Side-chain swaps in a nanobody against a NifU domain protein

The target was an Actinomycetes protein annotated as NIF system FeS cluster assembly NifU C-terminal domain-containing protein, possibly represented here by a single domain. Its site was a largely helical, hydrophobic surface with adjoining loops and several acidic residues.

Target sequence: MSELVDSATVDAALLQFTEMMATDGYVLSWSLSGEAAVVVRIDATADACADCLVPKPVIEAIMASALESTPYSLDHVVLPAGGH

Starting nanobody: QVQLVESGGGLVQAGGSLRLSCAASGFTFGKAYVHWYRQAPGKEREWVAAIYARYGFTHYADSVKGRFTISRDNAKNTVYLQMNSLKPEDTAVYYCNVEEYYSLDEADSYWGQGTQVTVSS

Predicted complex (target, then binder):
Amino acid sequence: MSELVDSATVDAALLQFTEMMATDGYVLSWSLSGEAAVVVRIDATADACADCLVPKPVIEAIMASALESTPYSLDHVVLPAGGH
Amino acid sequence: QVQLVESGGGLVQAGGSLRLSCAASGFTFGKAYVHWYRQAPGKEREWVAAIYARYGFTHYADSVKGRFTISRDNAKNTVYLQMNSLKPEDTAVYYCNVEEYYSLDEADSYWGQGTQVTVSS
């Protein structure tokens, strides 16, 4: 089933970032937007450090680099909507 | 007033190592995305490596992967570039650049004076 998502591979590639962002109150998740394009979503918890959120250009550069070792590539990053 | 001071450059034989430092004063690293660039005579400035200071996330240009390591010491407001297995092609003035973000997509940009690295064959 070559169309099945290898979620373990993506999870492993993003693990360090997921853990580090969680210490500042941010939850990282991801989904596919196409065959091998990954959308990374970052959500704020009630305890999130607003000043700690990684700037979008930085997140995108880091996520794209992290996925280079996988068959997947970064589509884009969705930041928390909490800043209305 | 913000200042960046690079140090650690010098003359080294091919295959050798150097460690560059970029020390910041006038601010504490917050949302700093710190880069090393280099510029050889007659060439455009070339990006080398970056680190996001808060989390320590790194990435590198293909030409230096496996040979250079960027790191930081937030307590000393300093970023390092460990350069191993140096080649004559690495000869350049190395510049530290700090992008200190004040919003999700806007930053103030600061540059150091540069430090010369010369790798002889």
């Amino acid at each position: 089933m070559s169309e099945l998502v290898d979620s373990a591979t993506v999870d492993a590639a993003l693990l360090q970032f997921t853990e580090m962002m969680a210490t500042d109150g941010y939850v990282l998740s991801w989904s596919l937007s196409g065959e091998a394009a990954v959308v990374v979503r970052i959500d704020a918890t009630a305890d999130a450090c607003a000043d700690c959120l990684v700037p979008k250009p930085v997140i995108e550069a880091i996520m794209a680099s992290a996925l280079e070792s996988t068959p997947y590539s970064l589509d884009h990053v969705v930041l928390p909507a909490g800043g209305h | 007033q913000v200042q960046l001071v690079e140090s650690g450059g010098g003359l080294v034989q091919a295959g050798g190592s150097l460690r560059l430092s970029c020390a910041a004063s006038g601010f504490t690293f917050g949302k700093a995305y710190v880069h090393w660039y280099r510029q050889a005579p007659g060439k455009e400035r070339e990006w080398v490596a970056a680190i996001y200071a808060r989390y320590g996330f790194t990435h590198y240009a293909d030409s230096v992967k496996g040979r250079f390591t960027i790191s930081r010491d937030n307590a000393k407001n300093t970023v390092y570039l460990q350069m191993n297995s140096l080649k004559p092609e690495d000869t350049a003035v190395y510049y530290c650049n700090v992008e200190e973000y004040y919003s999700l997509d806007e930053a103030d940009s600061y540059w150091g004076q540069g430090t010369q690295v010369t790798v002889s064959s």

Numbering is sequential along each chain and follows no antibody scheme. All structures and binding effects came from computational modelling, and none was measured.

The first candidate was Y33K+F57A. In the starting nanobody, Y33 of CDR1 touched target V58, and F57 of CDR2 lay against target F17, M20 and I62. The pair was predicted to impair binding severely and was dropped. The complex could not be modelled reliably, plausibly because hydrophobic contact was lost, though neither swap could be blamed alone.

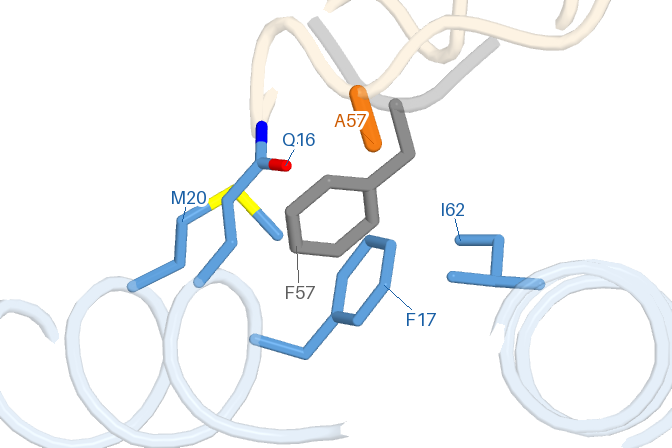
F57A beside target Q16, F17, M20 and I62, with the old side chain gray, the new one orange and target residues blue. Dashes in these pictures mark polar contacts in a single prediction; the text counts only contacts that most of the models share.

H59I replaced a CDR2 histidine that rested on target S65. This swap was expected to enhance affinity, and the candidate became the working design. Isoleucine still met S65, while binder L104 gained contact with target H84 and binder R54 lost its salt bridge to target D24. A nonpolar side chain may fit this helix face better, but the contacts did not clearly explain the gain.

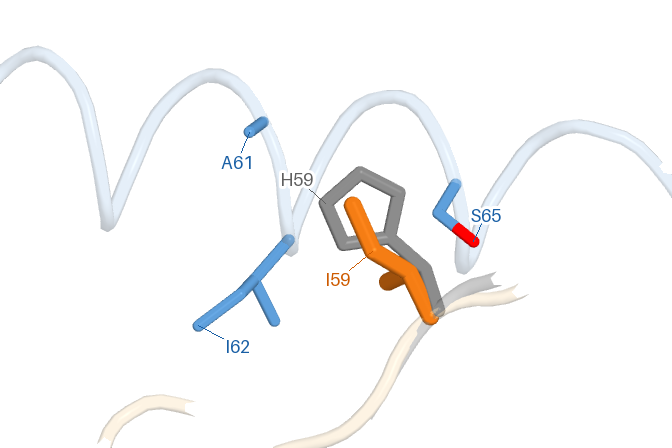
H59I with target A61, I62 and S65.

Next, R54K changed a CDR2 arginine that now only grazed target C52. Predicted binding was essentially unchanged, so arginine stayed. Lysine settled against C52, binder Y55 lost its hydrogen bond to that residue's backbone, and binder L104 traded target H84 for L79. These small gains and losses may have cancelled.

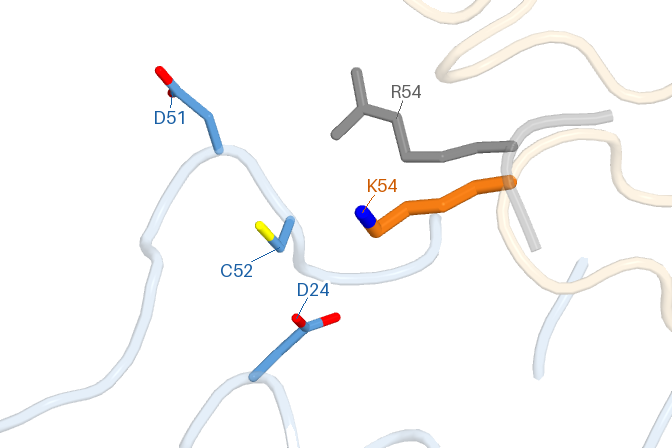
R54K near target D24, D51 and C52.

Y33P put proline in place of the CDR1 tyrosine touching target V58. A large reduction in affinity was expected, and the swap was rejected. No dependable binding arrangement emerged. Proline removes the aromatic ring and constrains the backbone, either of which could have been responsible.

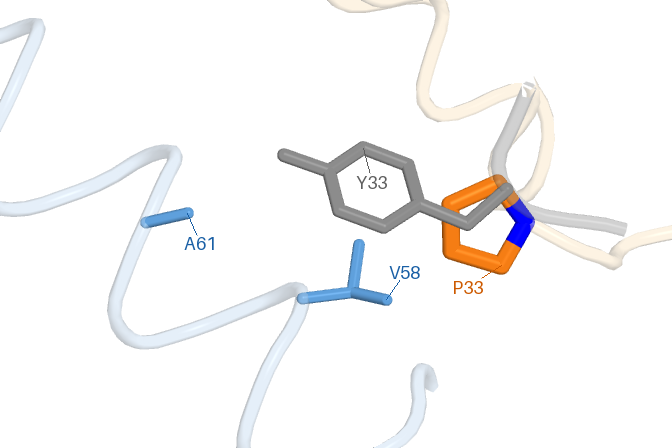
Y33P superimposed on the earlier pose, with target V58 and A61.

F57T exchanged the CDR2 ring that covered target F17, M20 and I62 for threonine. It was predicted to impair binding greatly and was discarded. The nanobody's placement became uncertain, suggesting that a small, polar side chain could not cover this hydrophobic patch.

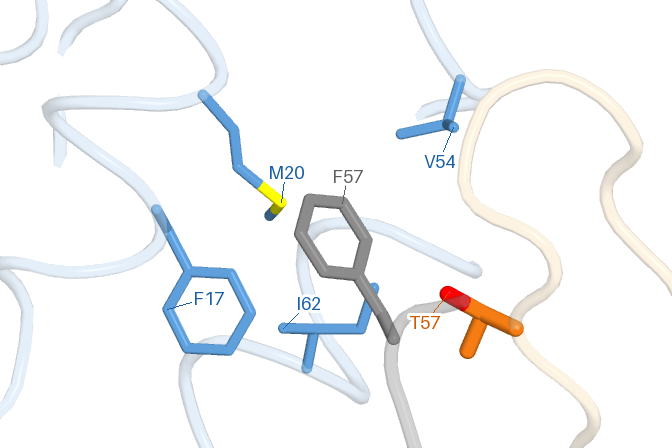
F57T among target F17, M20, V54 and I62.

In CDR3, Y101I+D105W altered a tyrosine lying across target P55, P57 and V58 and an aspartate that brushed P57. Together they were expected to reduce affinity sharply, and neither was kept. The model gave no trustworthy contacts. Losing a flat ring against the prolines may have hurt, though so might the added bulk of tryptophan.

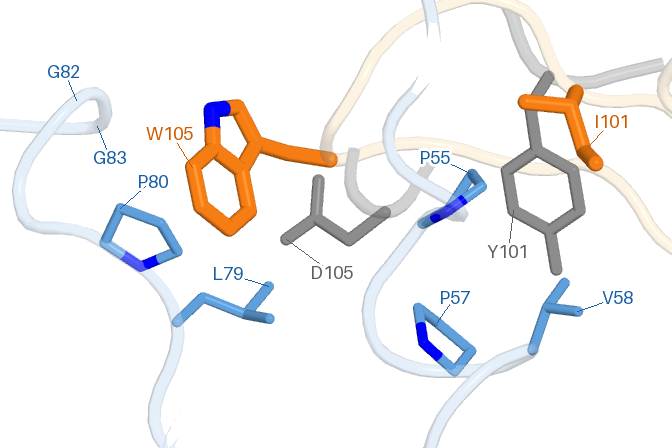
Y101I+D105W with target P55, P57, V58, L79, P80, G82 and G83.

Y55F+S103N followed. Binder Y55 in CDR2 touched target D24 and V54 and hydrogen-bonded to D24 and the C52 backbone, while S103 in CDR3 skimmed target P55. Expected affinity held about level, and the working design stood. Phenylalanine lost the hydrogen bonds but contacted target M20 and V54, and asparagine remained peripheral. Binder R54 regained its salt bridge to target D24, which, with the new packing, may have compensated.

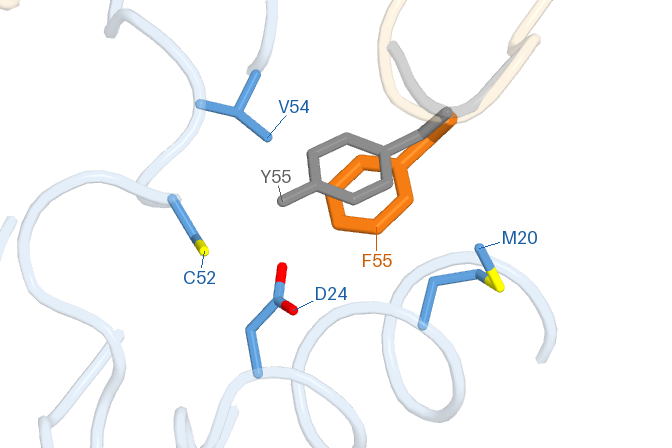
Y55F alongside target M20, D24, C52 and V54.

F57W enlarged the CDR2 ring facing target F17, M20 and I62. It was predicted to improve binding and joined H59I in the working design. Tryptophan kept those partners and also reached target M21 and I59, probably filling the hydrophobic patch more completely. Elsewhere, the salt bridge from binder R54 to target D24 returned, and binder L104 moved from target H84 to L79.

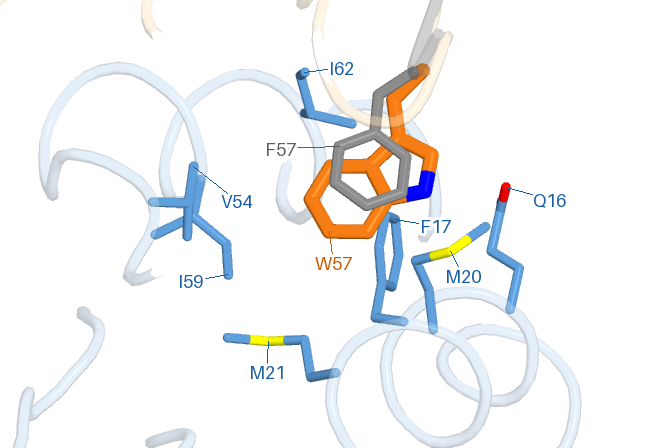
F57W with target Q16, F17, M20, M21, V54, I59 and I62.

Y52R+Y101S replaced two binder tyrosines: Y52 in CDR2, which sat on target V54, P55 and V58, and Y101 in CDR3, on target P55, P57 and V58. Predicted binding was heavily impaired, so both tyrosines stayed. No convincing complex formed in the model. Charged or small polar side chains probably suit this valine and proline surface poorly, although the two effects were not separated.

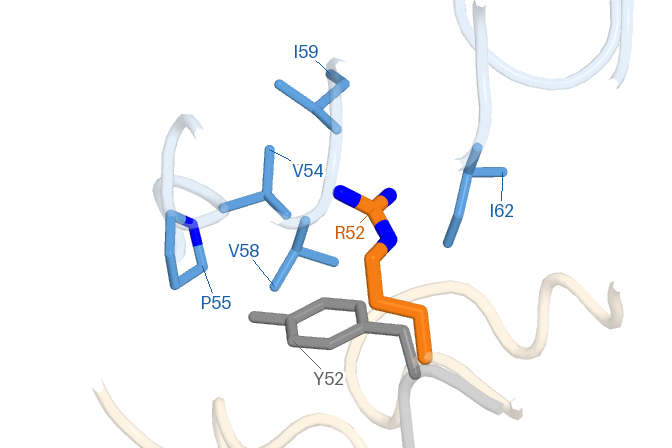
Y52R overlaid on the earlier pose, with target V54, P55, V58, I59 and I62.

R54Y removed the CDR2 arginine that was salt-bridged to target D24 and leaning on C52. The swap was expected to enhance affinity and was carried forward. Tyrosine hydrogen-bonded to D24 and lay against both D24 and C52, while binder Y55 gained target M21. A ring offering both packing and a hydrogen bond seemed to serve better than a positive charge, consistent with lysine having brought no benefit.

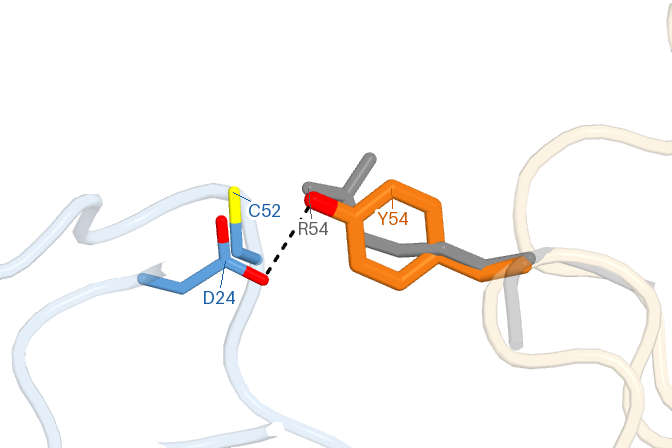
R54Y next to target D24 and C52.

Y54A+W57Y changed that tyrosine on target D24 and C52, along with the CDR2 tryptophan spanning target F17, M20, M21, V54, I59 and I62. This candidate was expected to reduce affinity substantially and was set aside. The nanobody shifted, alanine found no consistent partner, and the new tyrosine met only target Q16, M20 and I62. Reduced coverage at either position could have contributed.

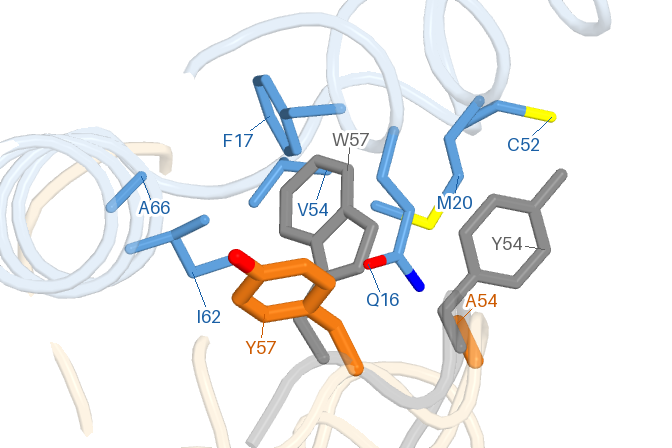
Y54A+W57Y with target Q16, F17, M20, C52, V54, I62 and A66.

In K31L+Y52G, the CDR1 lysine had been hydrogen-bonded to the backbone of target D51, and the CDR2 tyrosine had covered target V54, P55 and V58. The prediction was a major impairment of binding, and both swaps were abandoned. The bound orientation was unresolved. Leucine cannot make the side-chain hydrogen bond and glycine offers no side chain for packing, so either loss may have mattered.

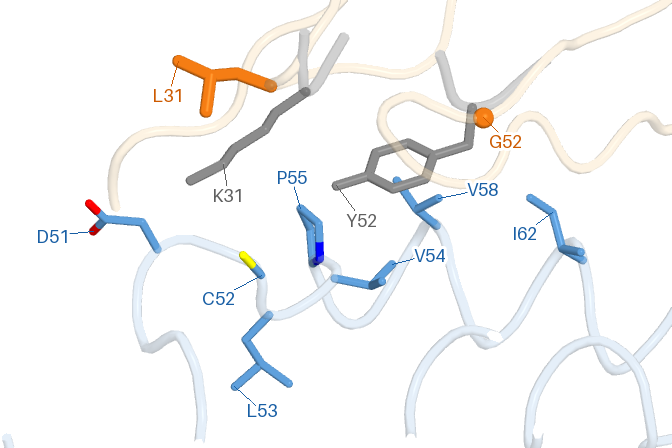
K31L+Y52G placed on the earlier pose, with target D51, C52, L53, V54, P55, V58 and I62.

D105E lengthened the CDR3 aspartate at the fringe of target P57. No appreciable change in affinity was predicted, and it was not adopted. Glutamate made only glancing contact with target K56 and P57, apparently too little to matter.

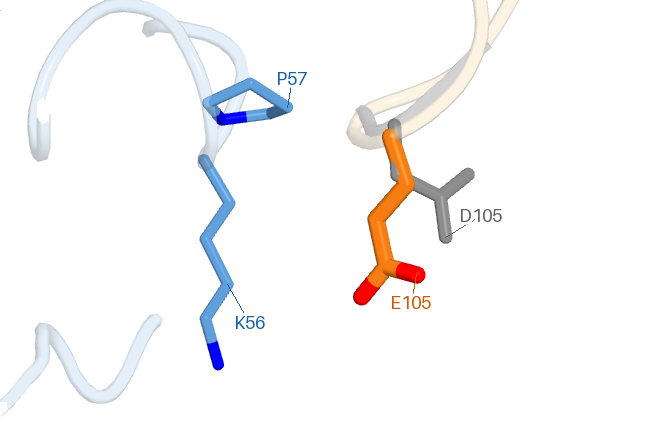
D105E near target K56 and P57.

Y101F took the hydroxyl off the CDR3 ring on target P55, P57 and V58. Modelled binding was about the same, and the working design kept tyrosine. Phenylalanine held the same partners, although binder W57 lost touch with target I59. The ring therefore appeared to be the useful part of this side chain.

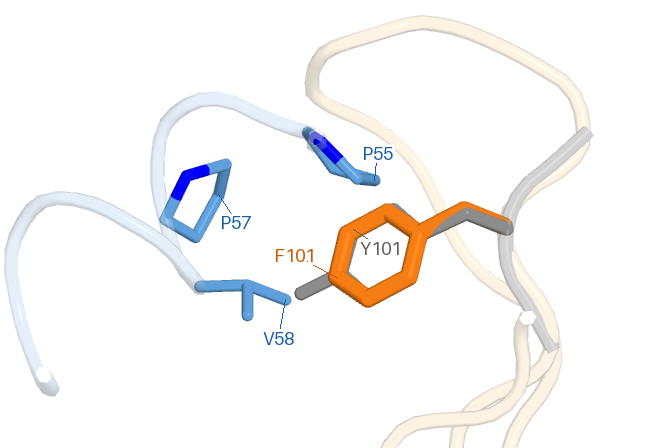
Y101F against target P55, P57 and V58.

Y33F+D105Y changed the CDR1 tyrosine, by then touching target V58 and I62, and the CDR3 aspartate that just reached target P57. The combination was predicted to improve binding, and both swaps entered the working design. Binder F33 contacted target V58 and A61, and binder Y105 lay against target K56 and H84. Binder K31 added a hydrogen bond to the target L53 backbone, and binder I59 and L104 reached target A61 and P55 respectively, while binder W57 lost target I59. Broader packing may explain the gain, but neither swap was tested alone.

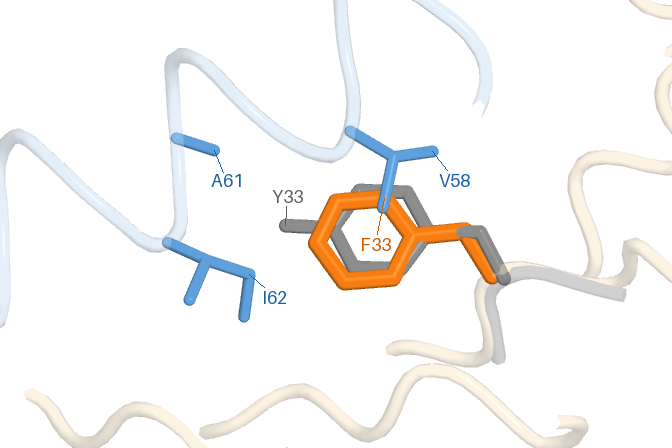
Y33F with target V58, A61 and I62.

Y52K substituted lysine for the CDR2 tyrosine over target V54, P55 and V58. Affinity was expected to fall steeply, and tyrosine was retained. The model could not place the nanobody with any certainty. As in the candidates carrying arginine or glycine here, loss of the ring from a nonpolar surface was a likely cause.

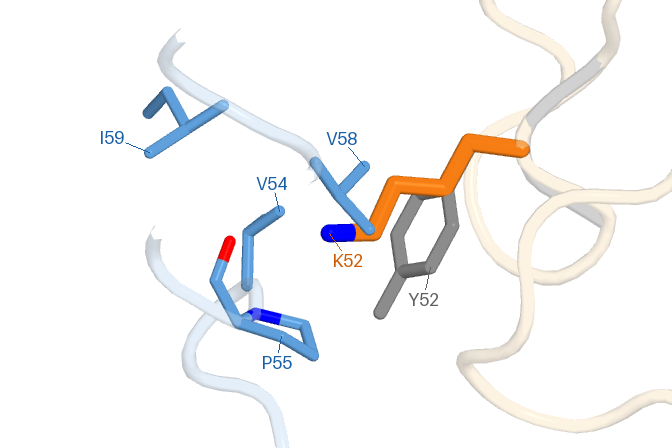
Y52K mapped onto the earlier pose, with target V54, P55, V58 and I59.

The best design overall carried Y33F+R54Y+F57W+H59I+D105Y. It was predicted to bind far better than the starting nanobody, and its interface was modelled with confidence.

Final sequence: QVQLVESGGGLVQAGGSLRLSCAASGFTFGKAFVHWYRQAPGKEREWVAAIYAYYGWTIYADSVKGRFTISRDNAKNTVYLQMNSLKPEDTAVYYCNVEEYYSLYEADSYWGQGTQVTVSS

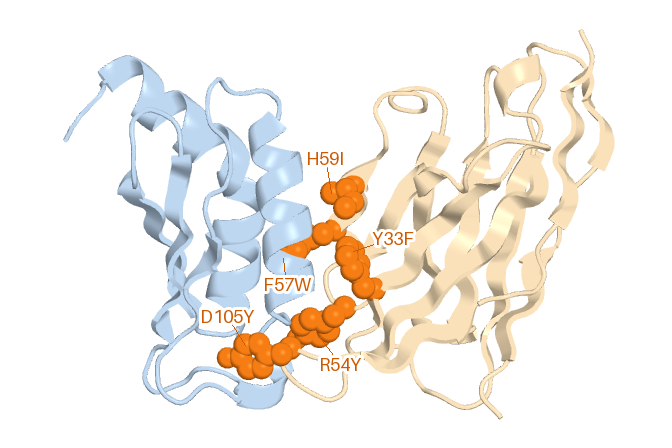
The whole final complex, with the target pale blue, the binder pale orange and side chains that differ from the start as orange spheres.

Taken together, the predictions favored a binder that covered this target with aromatic rings. At binder position 57, tryptophan did best on the patch around target F17, M20, M21 and I62. Binder Y52, tyrosine or phenylalanine at 101, and a ring at 33 covered the valines and prolines between target V54 and V58. Near target D24, tyrosine was preferred to a positive charge at binder position 54, while the hydroxyl of binder Y55 seemed dispensable in the one paired test.

Around that core, the predictions favored isoleucine at binder position 59 and, jointly with F33, tyrosine at 105. Binder K31 and L104 hydrogen-bonded to the target backbone, and framework K65 paired with target E68, though none was swapped alone. The changes to avoid were those that traded rings at binder positions 33, 52, 57 or 101 for small, charged or otherwise nonaromatic residues: every candidate containing one was predicted to bind far worse.